The target was a tyrosine specific protein phosphatases domain-containing protein, with the sequence: MQKPTTYPIHHNFPGHLSTMPRPSGGAALTADLTSLRARGTDILVSALTEREQQDLHLTAEATTATEAGLEFHAIPIGDFGIPNRDEITPTLTHLLDRLHGGAHVVVHCWAGIGRSSLLAASLLVMDGVAPTTAWQLITDARGVTVPETNEQRAWVDPFHVKHD

The starting binder was a nanobody (VHH), numbered here sequentially along its chain: QVQLVESGGGLVQPGGSLRLSCAASGIIFSLSGTGWYRQAPGKQRELVARSNIYGTIYYADSVKGRFTISRDNDKSTVYLQMNSLKPEDTAVYYCNIDSFSIFDGPNYDSWGQGTQVTVSS

Here is the predicted structure of the unmutated complex.
């Protein structure tokens, strides 16, 4: 099984959406990101905080991803936490557009369970998937119940339906 | 090589207590995130409690106030103290230790074999 391990979510995007645990840091980072690109990943998204990137030796992740041919986005979210909606909605909209255009998007955090599934669920819900269904699709892919917290679960609901 | 050995499960009556242990070897334990998950028949594994490397702890709502996660770095052991047990706590309990490794690539889904907890009337 090739590392890093990705967990593809079964949904009818023209592209492909997966979650992933963190890549290897330090000297092993280039090999991991080259492997992702070779397997067809176009876009890598990190939900790690700056402190986590430092501790995991991932401070070169953005530069290394670009050198490997990946588009890279950082959406830092505190562990067990949620992001600011206004701050990240433009990035989520861009990612959804890329998924509709056929791109393969991988979203990671530390373990690929909580924060990465929050972002993946947001993209599914923005694409019209009901929140309960979105969480089940990601849970089926990952093999453990997602997200980690009730606050994370509730956070995606406003993307689903807007009423006048 | 990471090895995880869970123990402490068993059969207990409602309202009873159990203490689960998970002994780890082959890792730098003090630098690892630790957690407990459980899996009831026909269900996916779900988070019970997790402690990250920064000491932040999360408990699932269903166990908050009844369960306590802790660790002993000298013994490389993770604990789950389970009090006021209910029949819905019946499951196989797994410890999870997120190993910090630069050389082996991403290997952060280290699981033990699990230990059965049965709460019956």

Every structure and every effect on binding described here came from computation, and none was measured in an experiment.

Round 1 paired N52F in the binder's CDR2 with D98G in CDR3, and the model suggested that they left affinity far lower than before. N52 had hydrogen-bonded to the target's D79, while D98 had formed a salt bridge with target R22 and both packed against and hydrogen-bonded to target W110. Neither phenylalanine nor glycine has a side chain that can make those polar links, and the variant could not be placed reliably on the target. Either mutation could have been responsible. The starting design remained the current lead.

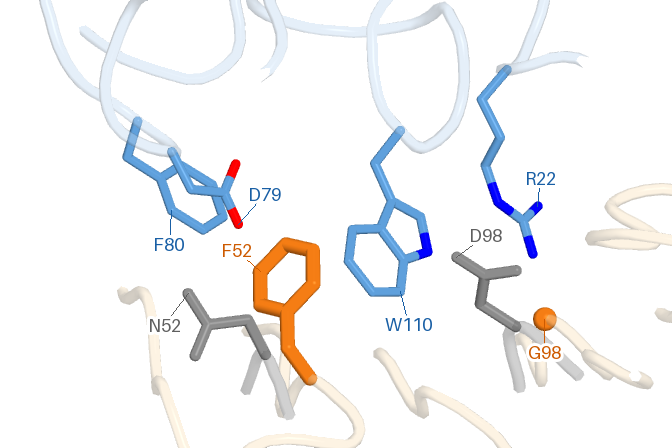
N52F and D98G near target R22, D79, F80 and W110, with old side chains in gray, new ones in orange and target residues in blue. Each close-up shows one of several predicted models, with close polar atoms joined by dashes; only those that persist from model to model count as bonds in the text.

In round 2, the variant with Y58R in CDR2 and D109E in CDR3 was predicted to be a weaker binder than the current lead. Y58 had lain against target F80, E148 and T149, and arginine lost the contact with E148 despite its complementary charge. At binder position 109, a hydrogen bond to target Y7 gave way to a salt bridge with target R142. Elsewhere, the binder's Y37 replaced its R45 against target V144, and its D104 lost a backbone hydrogen bond to target K3. The new salt bridge apparently did not cover the losses, and both mutations were dropped.

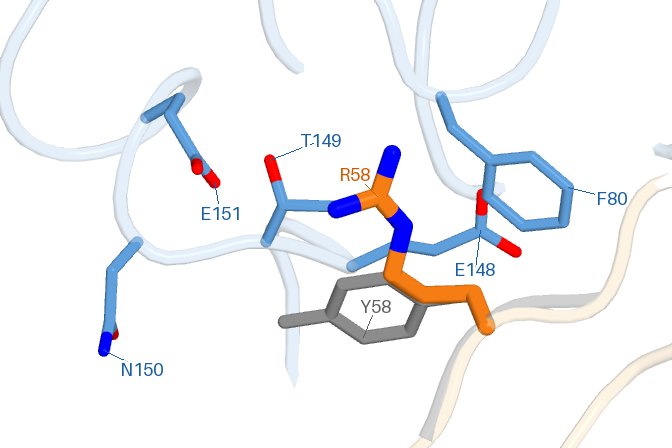
Y58R beside target F80, E148, T149, N150 and E151.

Following S99G in CDR3, in round 3, the target was expected to be bound better than by the current lead. Serine and glycine both made a backbone hydrogen bond to target R22, and the only other change was the loss of the bond from binder D104 to target K3, so the contacts did not explain the gain. Glycine may have let the loop settle with less strain. This variant became the current lead.

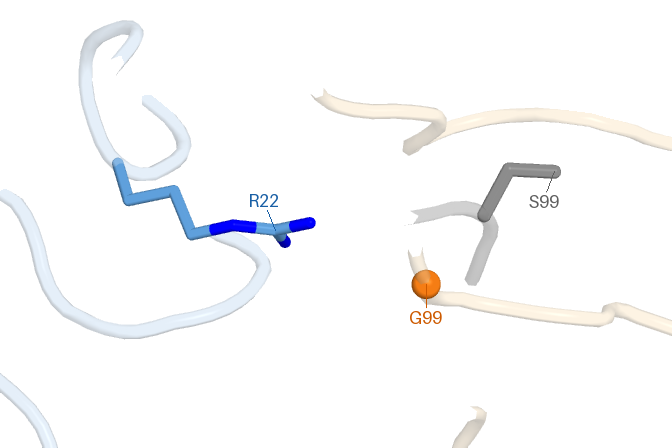
S99G next to target R22.

Round 4 brought Y58N in CDR2 and N107V in CDR3, which the model suggested raised affinity. Asparagine kept what the tyrosine had by then been doing at two points, packing against target F80 and hydrogen-bonding to the backbone of target E148, but gave up the packing against E148 and T149. A small amide therefore seemed sufficient there. Binder residue 107 only grazed the target, at R22 before and at Q2 and R22 afterwards. New contacts also linked binder Y37, Q44 and D98 to target V144, Q136 and W110, respectively. The two mutations' contributions could not be separated, and both were carried forward.

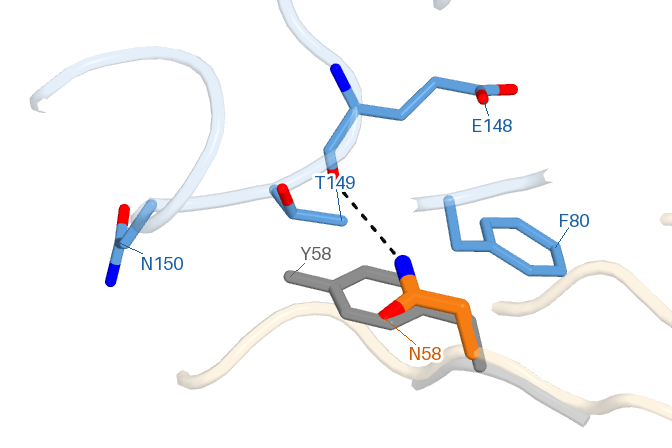
Y58N with target F80, E148, T149 and N150.

The F100M variant of round 5 was computed to bind about as well as the current lead. F100, in CDR3, had rested against target L56, whereas methionine found no lasting partner. That hydrophobic contact seemed to contribute little, and the phenylalanine stayed.

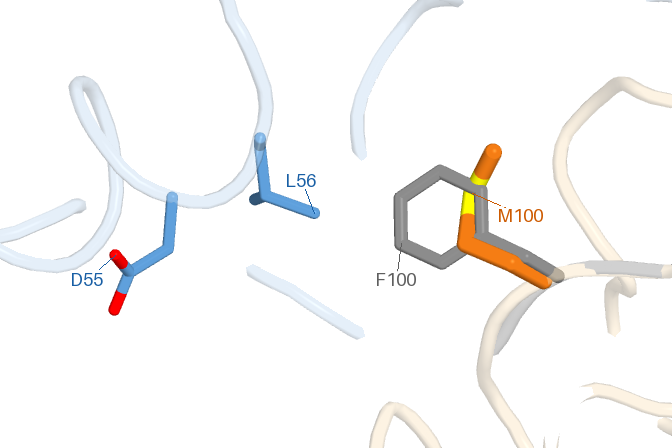
F100M near target D55 and L56.

After Y54F in round 6, the target was predicted to be bound worse than by the current lead. This CDR2 tyrosine had lain along a target helix, touching R51, E52 and D55 and hydrogen-bonding to D55. Phenylalanine still met R51 and E52 but lost D55 altogether. Since the two side chains differ only by a hydroxyl, its bond to the acidic residue was the likely source of tyrosine's advantage. Y54 was kept.

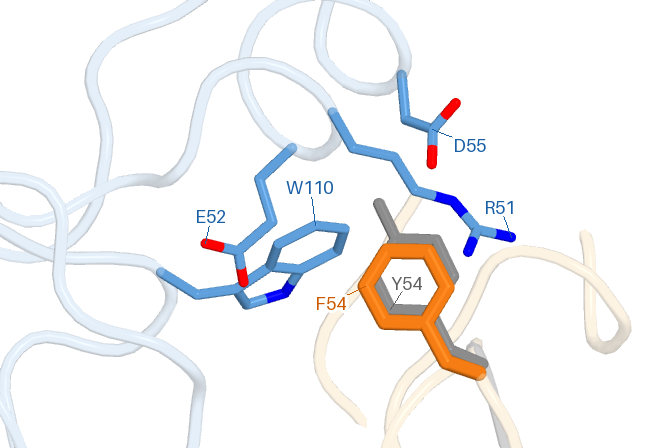
Y54F among target R51, E52, D55 and W110.

Round 7 combined G99Y and Y108R, both in CDR3, and the model put affinity far below that of the current lead. Y108 had nestled among the target's Q2, K3, P4, P21 and R22, with a hydrogen bond to the R22 backbone. Arginine held on to none of these, plausibly because a patch of prolines and basic residues suits an aromatic ring better than another positive charge. Binder Y99 preserved the backbone bond to target R22, though its bulk may have carried a separate cost. Neither mutation was retained.

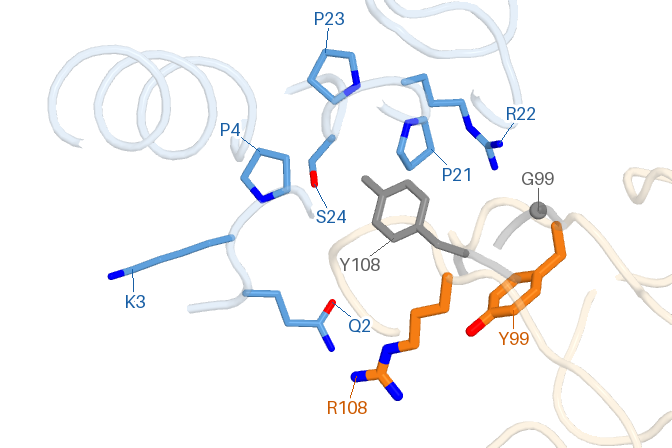
Y108R and G99Y with target Q2 to P4 and P21 to S24.

In round 8, the G105Y variant was essentially no different from the current lead in predicted binding. This CDR3 glycine had only brushed target M1, and tyrosine made no persistent contact. A large ring at the edge of the interface apparently had nothing to engage, so the current lead stood.

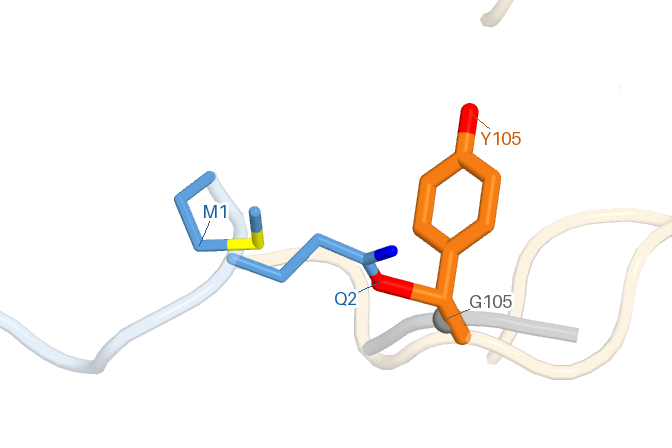
G105Y near target M1 and Q2.

With G99D in round 9, the target was expected to be bound far worse than by the current lead. The backbone hydrogen bond to target R22 disappeared, and the aspartate hardly reached that arginine, despite their opposite charges. Contacts shifted elsewhere too: binder D98 changed how it hydrogen-bonded to target W110, and binder R45 came away from target V144. Together with glycine's advantage over serine, this suggested that position 99 had little room for a side chain, or needed a backbone shape that glycine adopts most easily. The mutation was discarded.

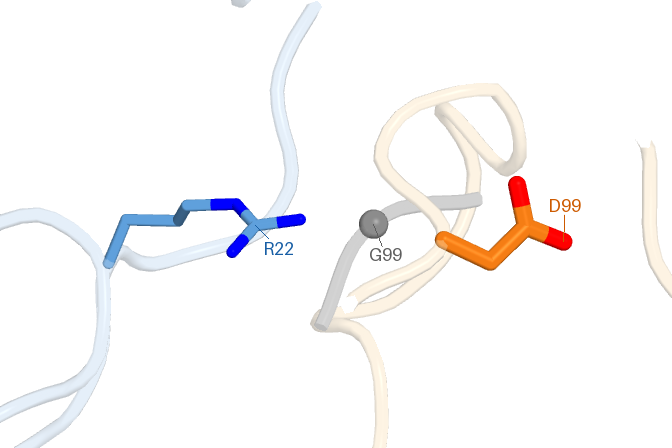
G99D beside target R22.

Round 10 joined R50E in CDR2 to Y108F in CDR3, and the model indicated a large fall in affinity. The binder's R50 had bridged two target acids, D79 and E148, while leaning on target F80. Glutamate would have put a negative charge between those acids, and phenylalanine at 108 lacked the hydroxyl that had presumably bonded to the backbone of target R22. No trustworthy arrangement of the complex emerged. Charge repulsion was a plausible cause, but the pairing left it unproven, and the current lead was unchanged.

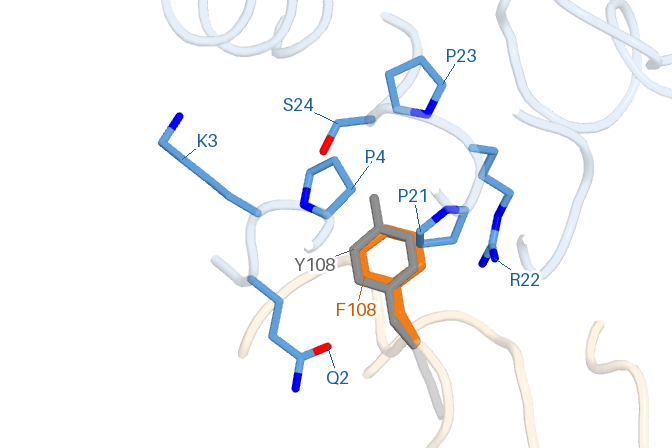
Y108F, with the variant superimposed on the earlier design's pose, among target Q2 to P4 and P21 to S24.

The round 11 variant, carrying Y54N and Y108E, was predicted to be a much weaker binder than the current lead. It removed two tyrosines at once, one from the target helix bearing R51, E52 and D55 and the other from the patch around target P4 and P21. Neither replacement offered a ring to pack there. The binding mode was too uncertain for new contacts to be read or the loss to be apportioned, and both tyrosines stayed.

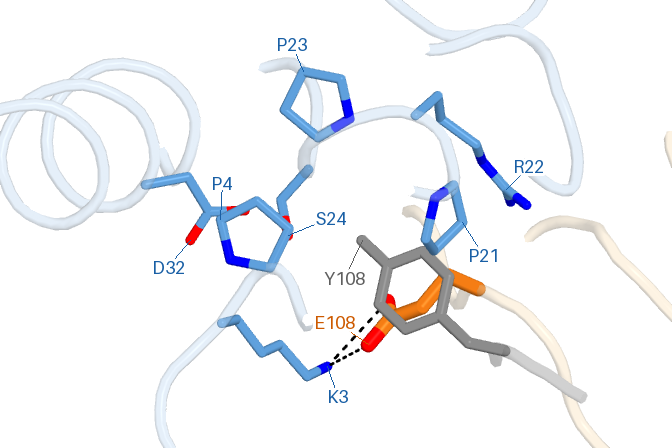
Y108E with target K3, P4, P21 to S24 and D32.

Following N58W and D98L in round 12, the target was computed to be bound much less well than by the current lead. Tryptophan covered target F80, E148 and T149, as the original tyrosine had, but lacked asparagine's hydrogen bond to the E148 backbone. Leucine kept aspartate's contact with target A111 and packed against target W110, while losing the salt bridge to target R22 and the backbone hydrogen bond to W110. Extra hydrophobic packing seemed a poor exchange for these polar links, and the pair was set aside.

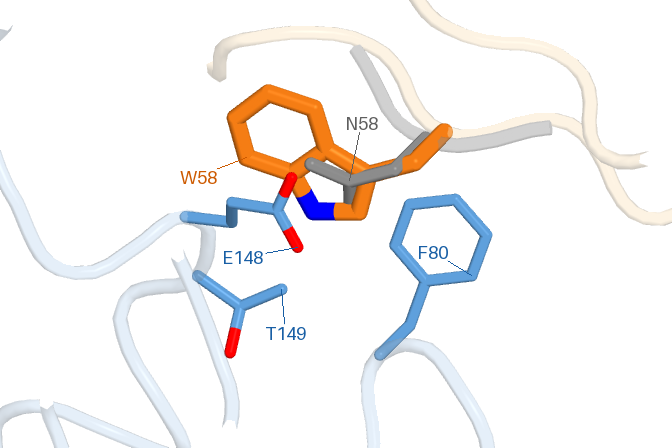
N58W against target F80, E148 and T149.

Round 13 introduced G33L in CDR1 and D98N in CDR3, and the model suggested that they left affinity higher than before. G33 had made no stable contact, whereas leucine reached the indole of target W110. N98 replaced the salt bridge to target R22 with a hydrogen bond, and preserved both the backbone bond to target W110 and the packing against target A111. Binder I53 also gained a contact with target D55. A charge at position 98 thus appeared dispensable, at least alongside L33, although neither mutation was tested alone. Both entered the current lead.

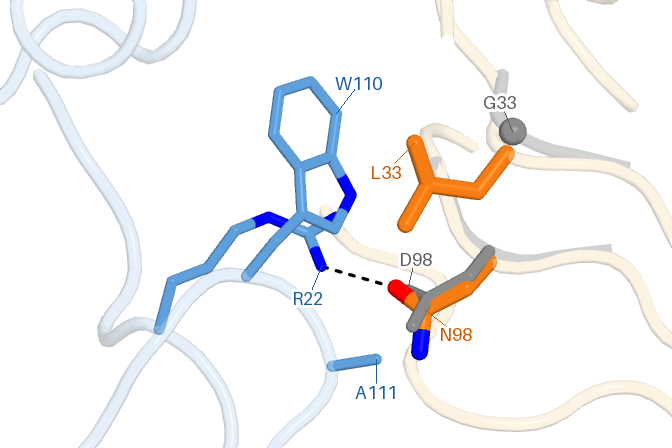
D98N and G33L with target R22, W110 and A111.

In round 14, the variant with Y54F and Y108W was about equal to the current lead in modelled binding. F54 touched only target R51, losing E52 and D55. W108 kept the packing against target Q2, K3, P4 and P21 and the bond to the R22 backbone, but lost tyrosine's packing against R22 and its hydrogen bonds to Q2 and S24. Binder N98 gained a hydrogen bond to target W110. Because Y54F alone had been unfavorable in an earlier background, the larger ring at 108 may have compensated, though the contacts did not establish that. The pair was not adopted.

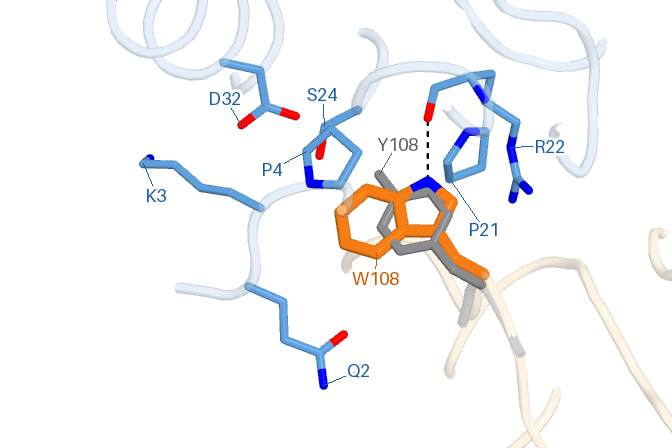
Y108W among target Q2, K3, P4, P21, R22, S24 and D32.

After Y54W and Y108D in round 15, the target was predicted to be bound worse than by the current lead. Tryptophan lay against target R51 and E52 but made no bond to target D55, which also lost its contact with binder I53. Aspartate at 108 retained only target P21 from the tyrosine's broad footprint. Either loss could have mattered, and neither mutation was kept.

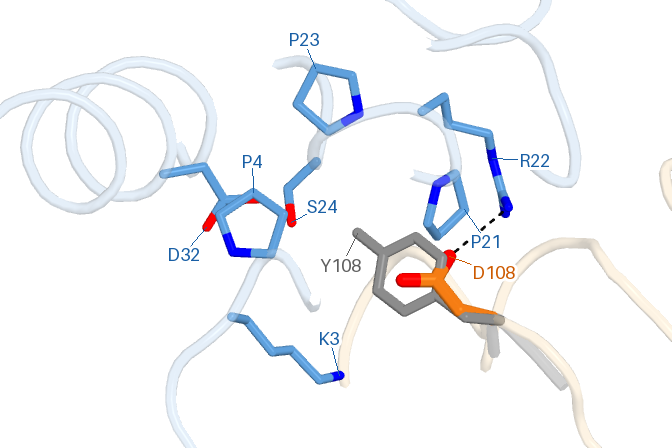
Y108D near target K3, P4, P21 to S24 and D32.

The best design was therefore the one from round 13, carrying G33L, Y58N, D98N, S99G and N107V. It was predicted to bind far better than the starting nanobody, and its interface was modelled with confidence.

Its sequence was: QVQLVESGGGLVQPGGSLRLSCAASGIIFSLSLTGWYRQAPGKQRELVARSNIYGTINYADSVKGRFTISRDNDKSTVYLQMNSLKPEDTAVYYCNINGFSIFDGPVYDSWGQGTQVTVSS

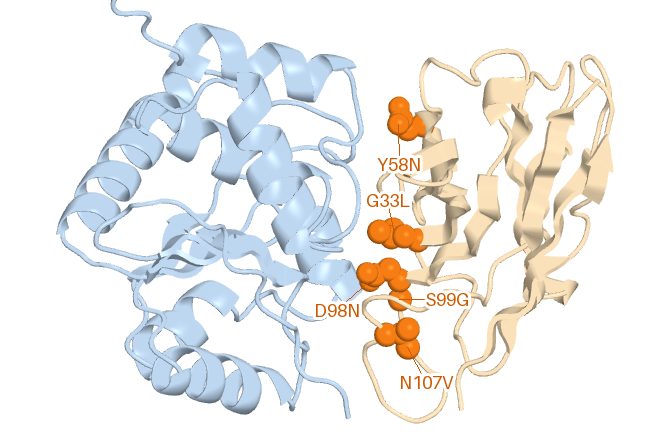
The whole final complex, with the target in pale blue, the binder in pale orange and the side chains that differ from the start as orange spheres.

Taken together, the predictions favored a binder whose CDR2 met the target's acidic residues with positive charge and hydrogen-bond donors. That meant R50 between target D79 and E148, N52 at target D79, and Y54 with its hydroxyl on target D55, though only Y54 was probed by itself. At position 58, a small amide was enough to touch target F80 and bond to the E148 backbone. Around target R22 and W110, the favored combination was a hydrophobic leucine at 33, a polar residue at 98 able to bond to R22, and glycine at 99. Position 108 was best served by an aromatic ring with a hydrogen-bond donor, tyrosine or possibly tryptophan, against target P4 and P21. The binder's framework residues Y37, Q44 to L47 and W111 added contacts along the target from Q136 to E148, but were never varied.

The predictions argued directly against aspartate at 99 and against simply removing the hydroxyl at 54. From paired mutations, and so less firmly, they disfavored reversing the charge at 50, a bulky nonpolar ring at 52, losing the polar side chain at 98, and a charge of either sign at 108. The substitutions tried at 100 and 105 made little predicted difference.